The starting design is a nanobody modelled against the bacterial UPF0235 protein VMP03_15980, where it lies across a group of β-strands.

Target sequence: MAGEGVWRVGGDLLLDVRLTPRADRDRIDGPSTLSDDATVLAVRVRAVPEDGKANAALTMLLAKALGLPKSRVTLETGATQRRKTLRIADADDAVEAAVRALLAR

Starting nanobody: QVQLVESGGGLVQAGGSLRLSCAASGYTGSVLNYGWFRQAPGKEREGVAAMFLGSGTTLYADSVKGRFTISRDKGKNTVYLQMDSLKPEDTATYYCAAKILDGGGTTKSHWGQGTQVTVSS

Predicted starting complex, target first:
């Protein structure tokens, strides 16, 4: 089943996440705990939600996990909400496989 | 439950235009983004356009940039794909997709059944 939690449009990946700020650690937890039909990647960060700090920590954590410069991971929707869509620019097949592996955990 | 219904496909000569529509219904939460995908026989499905409703950002595949425009009707749950300067290689089944946050906090992708676009030379 293609496309759950991540869409490819051109050279870009669109990854849906749920961000939990003020956590005790930065961690990519995997897909939603409610079902295999989950379409979001659950992520926790220590950073507070204020002034975009949690959003910045999120994009940095994802970029690091994928081996990408932080400029290739940007927030497209949900700046003030827990539910967000990240854009991963110029994602090759290896990056796409890594993203899909995070959603398969 | 959630339904996405595409319309507006058909047969058109190369250089012509079509406008696809996708009506979304049956959900209780919010649409987060829309996408248009296409699949020709024997080929992989490819994303051609996406729209993020929060930011207003739109994205396009390189093969359709400048020719296709994704838009929506703010008053209705309808997304459009305006397809201009159509080429035979645009021939495909076109699918509407939406990522919808339901009232229980779960985001799921939903897909339409597809509408055929055929571009004759």

Residues are numbered sequentially along each chain, not by an antibody scheme. The binder's framework residue Phe37 rests on target Trp7. In CDR2, Phe52 lies against target Leu14, Glu76 and Thr77, and Leu59 also meets Leu14. From CDR3, Lys99 forms a salt bridge with target Asp16. All structures here are computer models, and every effect on binding is predicted from them rather than measured.

The first round puts methionine in place of Ser55 in the binder's CDR2, and the calculation disfavors it. Serine only grazes target Glu76, and with methionine the model finds no reliable placement for the nanobody. A long, nonpolar side chain may be a poor neighbor for that carboxylate compared with a small hydroxyl. The starting design stays.

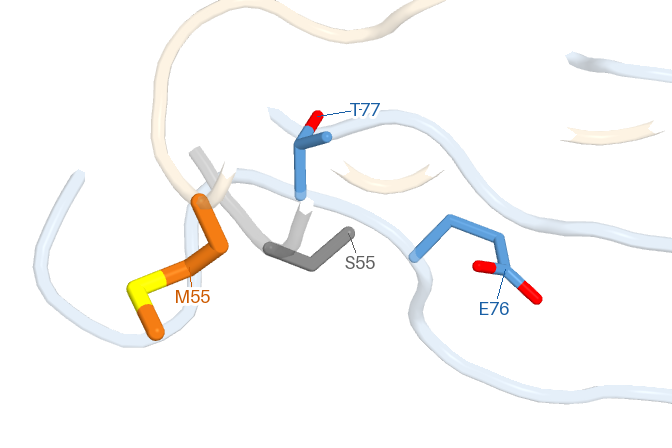
Methionine (orange, the new side chain) in place of Ser55 (gray, the old one), with target Glu76 and Thr77 (blue). Each close-up shows one of several predicted models, with close polar atoms joined by dashes; a bond that most other predictions lack is treated as absent in the text.

Proline in place of Thr107, in CDR3, ranks lower than the starting design. The threonine makes slight contact with target Arg83, while the variant has no dependable pose. Proline restricts the backbone and lacks an amide hydrogen, either of which could unsettle this loop. Threonine is kept.

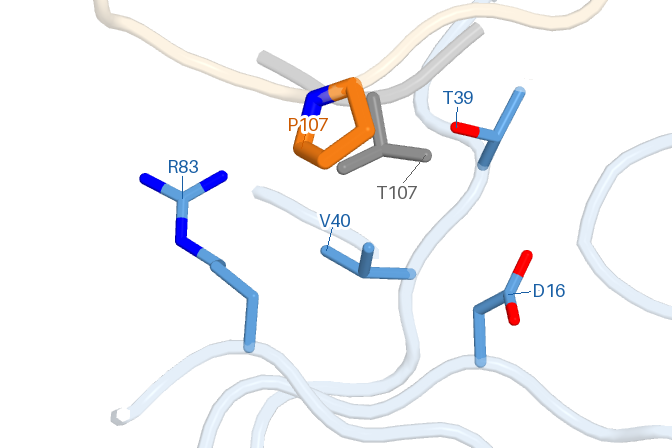
Proline in place of Thr107, overlaid on the earlier design's pose, with target Asp16, Thr39, Val40 and Arg83.

With arginine in place of Ala50 in CDR2, predicted affinity decreases. Alanine sits at the edge of contact with target Val9 and Leu14, and the arginine variant cannot be docked with confidence. Those hydrocarbon side chains offer nothing to balance a charge and probably leave little room for so long a residue. The edit is dropped.

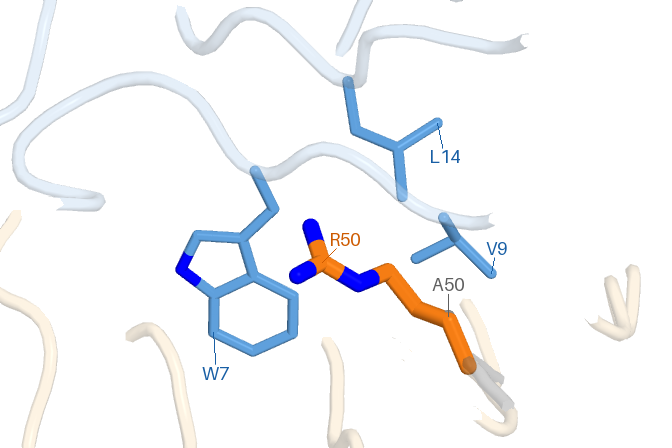
Arginine in place of Ala50, overlaid on the earlier design's pose, with target Trp7, Val9 and Leu14.

Next comes arginine in place of Gly35 in CDR1, which is expected to hurt binding. Glycine has no consistent contact with the target, and arginine leaves the complex uncertain. A residue without contacts can still matter, because the space left by its missing side chain may be needed by its neighbors. Glycine remains.

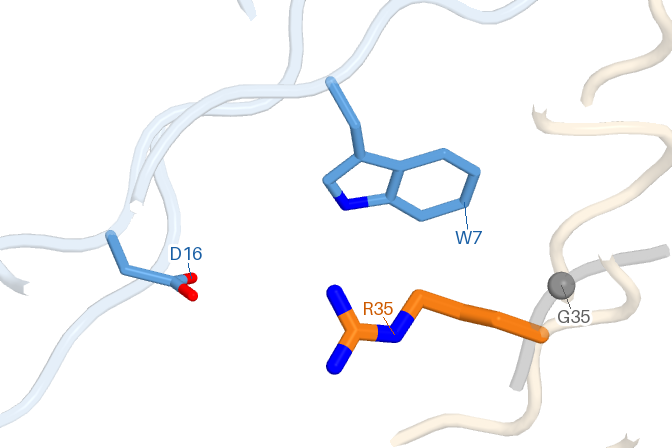
Arginine in place of Gly35, with target Trp7 and Asp16.

Lysine in place of Gly35 also ranks below the starting design and is set aside. Again a position with no regular target contact gains a long cation, and no trustworthy pose results. Since arginine and lysine share both length and charge, these rounds cannot tell us which property is responsible.

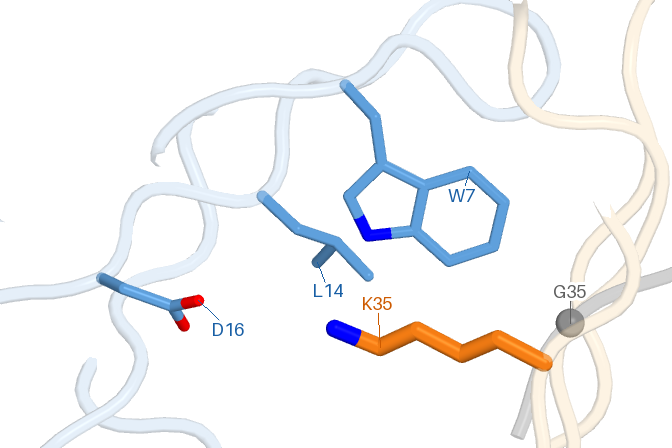
Lysine in place of Gly35, with target Trp7, Leu14 and Asp16.

Phenylalanine in place of Ala50 is predicted to diminish binding. An aromatic ring might seem a natural partner for target Val9 and Leu14, which alanine only brushes, yet the variant has no well-defined placement. With both a charged and a nonpolar large residue disfavored here, crowding is the simplest inference. The starting design is still the best so far.

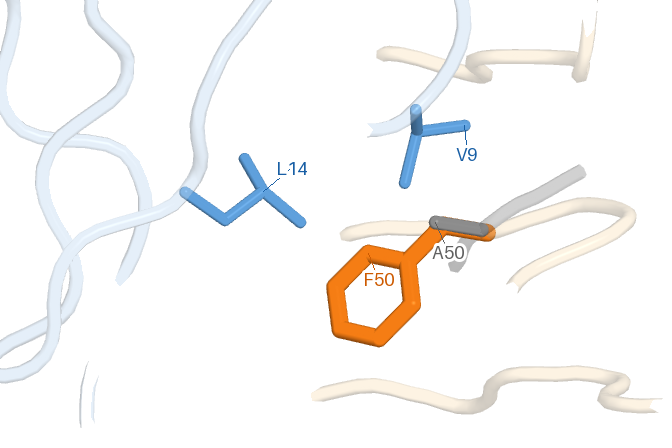
Phenylalanine in place of Ala50, with target Val9 and Leu14.

Arginine in place of Thr57, in CDR2, raises predicted affinity by a large margin. Threonine hardly reaches target Glu76, whereas arginine lies against it and forms a salt bridge. It also rests against target Arg87, bringing two positive charges close together. The pairing with Glu76 and the added packing apparently outweigh that repulsion, and this variant becomes the best design so far.

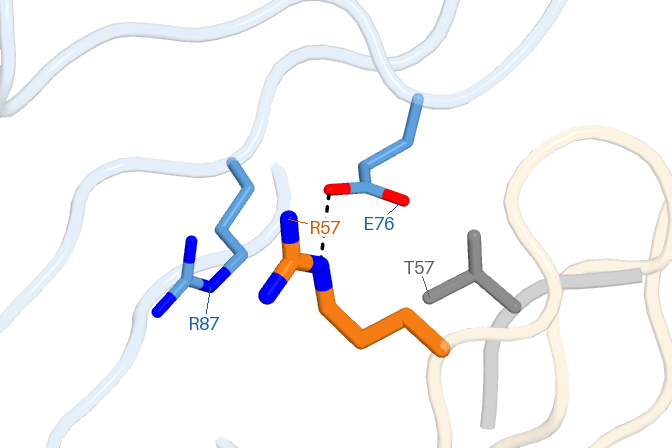
Arginine in place of Thr57, with target Glu76 and Arg87.

On the Arg57 design, aspartate in place of Gly103 in CDR3 leaves the ranking about the same. Neither residue has a lasting contact with the target, so the new charge finds no partner there. Elsewhere, binder Thr107 loses its packing against target Arg83, at no evident net cost. The edit is not carried forward.

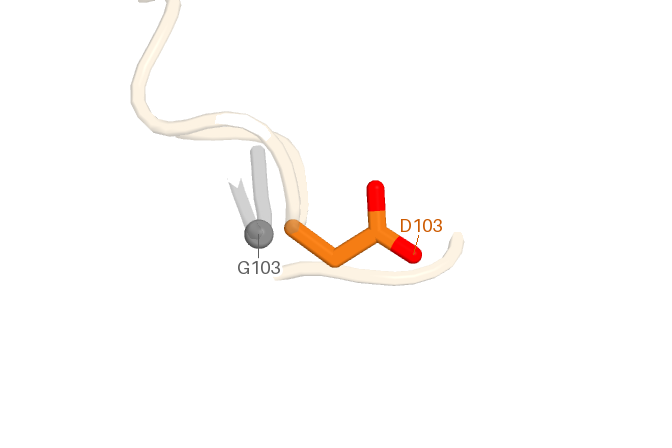
Aspartate in place of Gly103, with no target residue near enough to draw.

Glutamate in place of Lys99, also in CDR3, is strongly disfavored by the calculation. Lysine pairs with target Asp16, and after the charge reversal the model cannot settle on a pose. The likely reason is that the edit both removes a salt bridge and sets one carboxylate facing another. Lysine is retained.

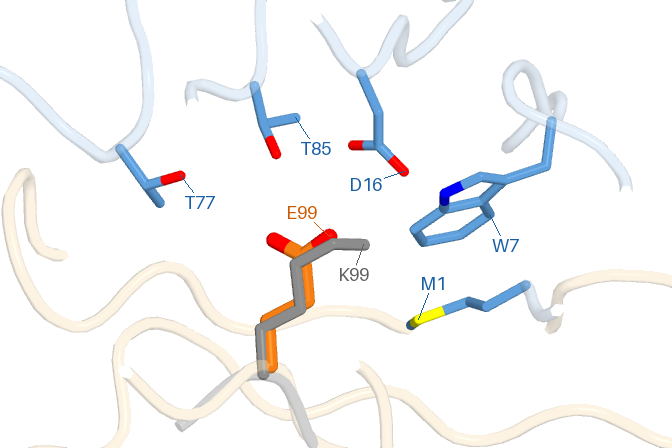
Glutamate in place of Lys99, overlaid on the earlier design's pose, with target Met1, Trp7, Asp16, Thr77 and Thr85.

Tyrosine in place of Asn33, in CDR1, is predicted to boost binding greatly. Asparagine only skims target Thr77 and Thr85. Tyrosine packs against Trp7 and Thr85 and makes a hydrogen bond to Trp7, although a backbone hydrogen bond between binder Ser109 and target Asp36 disappears. A broad ring with a polar tip plausibly suits this partly aromatic, partly polar surface. The best design so far now carries Tyr33 and Arg57.

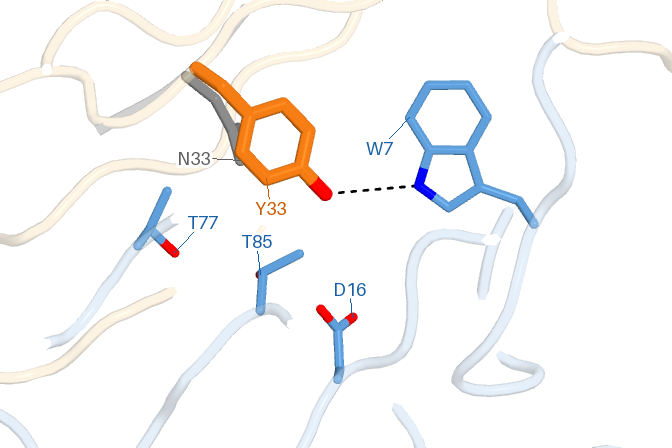
Tyrosine in place of Asn33, with target Trp7, Asp16, Thr77 and Thr85.

Aspartate in place of Gly103 returns, now alongside Tyr33, and predicted affinity is essentially unchanged. As before, neither glycine nor aspartate engages the target in any consistent way. The position appears to tolerate a negative charge without profiting from it, so the best design so far keeps its glycine.

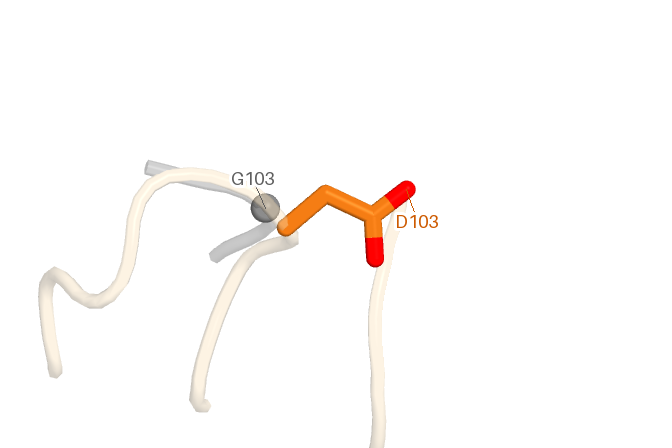
Aspartate in place of Gly103 in the Tyr33 design, with no target residue within drawing range.

One position earlier in CDR3, leucine in place of Asp102 ranks lower than the best design so far and is not adopted. Neither side chain holds a contact with the target, while binder framework residue Arg45 stops packing against target Met1. The effect may be indirect, and the local contacts do not explain it.

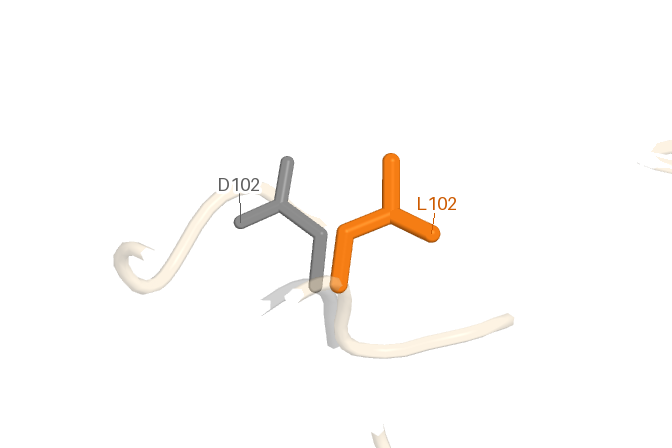
Leucine in place of Asp102, with no target residue close enough to show.

Leucine in place of Thr107 makes no clear difference to predicted binding, though the pose shifts. In the best design so far, Thr107 packs against target Arg83 and has a backbone hydrogen bond to it. Leucine instead meets target Asp16 and Val40. Binder Tyr33 trades its hydrogen bond to Trp7 for one to Asp16 and gains contact with target Leu14, while binder Gly47 forms a backbone-to-backbone hydrogen bond with target Arg8. Binder Leu32 leaves Thr77, and Ser55 loses a hydrogen bond to Glu76. The gains and losses seem to cancel, and threonine stays.

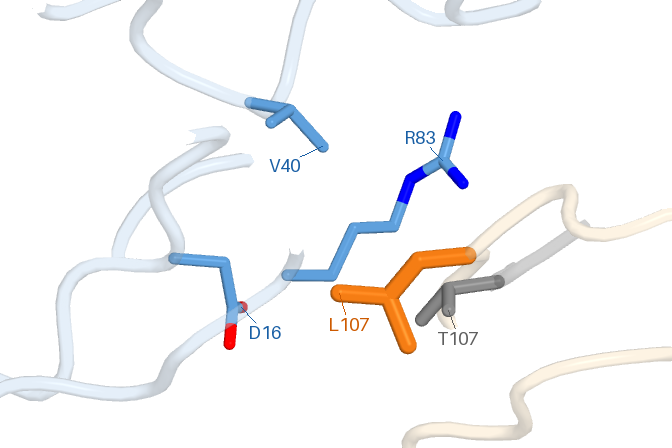
Leucine in place of Thr107, with the old binder overlaid on the new pose and target Asp16, Val40 and Arg83 shown.

With arginine in place of Leu32 in CDR1, predicted affinity decreases sharply. Both residues lie against target Thr77, which binder Tyr33 now touches as well. However, the hydrogen bonds from binder Tyr33 to Trp7 and from Ser55 to Glu76 are lost, as is the packing of Thr107 on target Arg83. The larger side chain may disturb how the surrounding loops sit, and the edit is discarded.

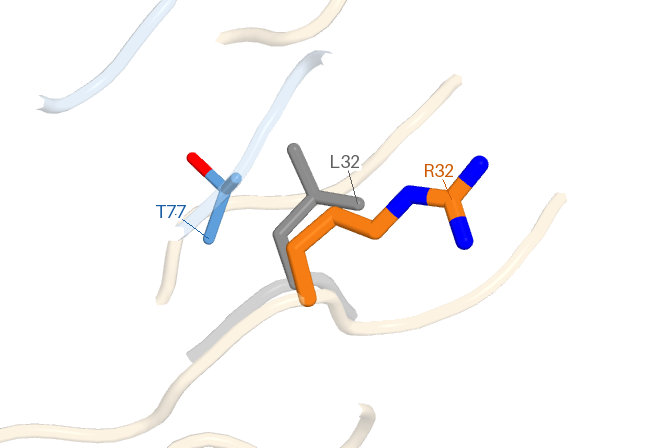
Arginine in place of Leu32, with target Thr77.

Phenylalanine in place of Leu32 likewise ranks far below the best design so far. It preserves the contact with target Thr77, while binder framework residue Trp111 loses its packing against target Met1. That alone hardly explains so large a drop. Because an uncharged ring and a cation both fare badly, leucine's size and shape probably matter, and it is kept.

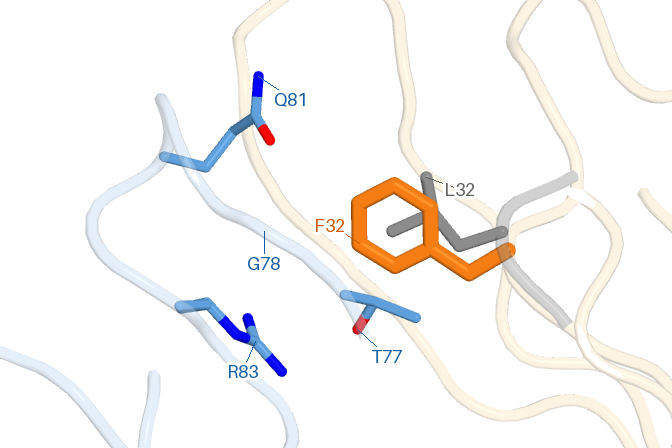
Phenylalanine in place of Leu32, with target Thr77, Gly78, Gln81 and Arg83.

The next round makes several CDR3 edits together: leucine in place of Asp102, aspartate in place of Gly103, tyrosine in place of Gly105 and aspartate in place of Ser109. The combination is favored by the calculation and becomes the best design so far. Positions 102 and 103 still have no stable target contact, and Tyr105, like the glycine before it, only brushes target Gln81. Ser109 grazed target Asp36, whereas Asp109 packs against Met1 and sits near the like charge of target Asp16. Binder Phe37 gains contact with Met1 as Arg45 loses its packing there, and Lys99 comes close to the positive target Arg83.

No single edit can take the credit. Alone, Leu102 ranks lower and Asp103 is neutral, and the other two are never tried separately. The loop may settle differently as a whole, but these mixed contact changes give no clear reason for the gain.

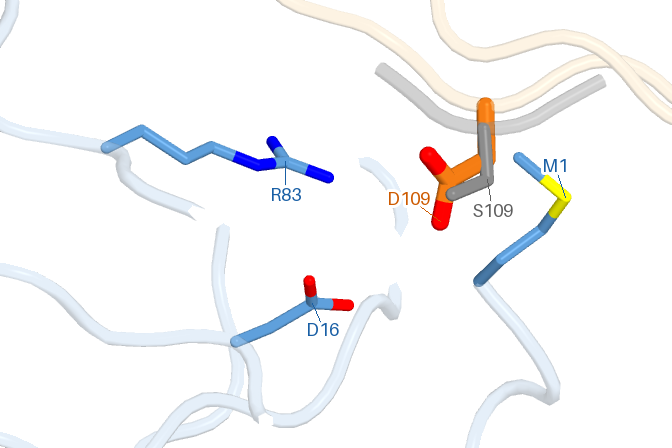
Aspartate in place of Ser109, with target Met1, Asp16 and Arg83.

This variant is the best overall. It carries Tyr33, Arg57, Leu102, Asp103, Tyr105 and Asp109, ranks far above the starting design, and has a confidently predicted interface.

Final nanobody: QVQLVESGGGLVQAGGSLRLSCAASGYTGSVLYYGWFRQAPGKEREGVAAMFLGSGRTLYADSVKGRFTISRDKGKNTVYLQMDSLKPEDTATYYCAAKILLDGYTTKDHWGQGTQVTVSS

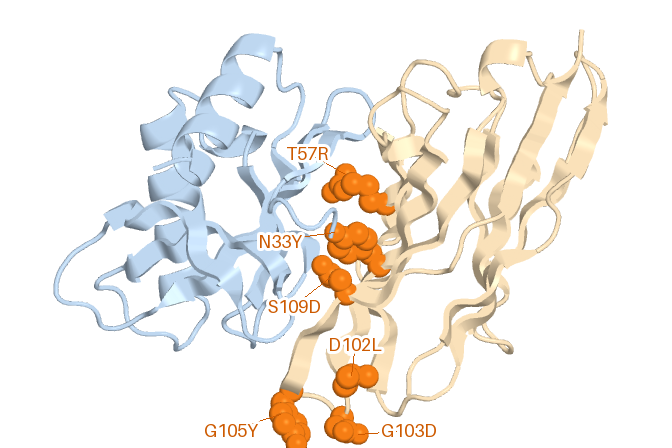
The whole final complex, with the target in pale blue, the binder in pale orange and the side chains that differ from the start as orange spheres.

For this target, the predictions favor a binder that covers the exposed strands with aromatic and aliphatic side chains and meets their acidic residues with positive charges. The clearest gains come from a tyrosine at binder position 33, packing and hydrogen bonding at target Trp7, and an arginine at 57, reaching target Glu76. Lysine at 99 should stay paired with Asp16, and leucine is preferred at 32, against Thr77. Around these, binder Phe37, Phe52 and Leu59 cover target Trp7, Leu14 and Val9 respectively, and Ser55 hydrogen bonds to Glu76. Thr107 holds target Arg83, while Trp111 helps enclose target Met1.

The predictions also favor keeping glycine at binder position 35 and alanine at 50, where large side chains are disfavored. Avoid a negative charge at 99, arginine or phenylalanine at 32, methionine at 55 and proline at 107. The CDR3 edits at 102, 103, 105 and 109 are expected to help as a set, with no evidence that any one helps alone.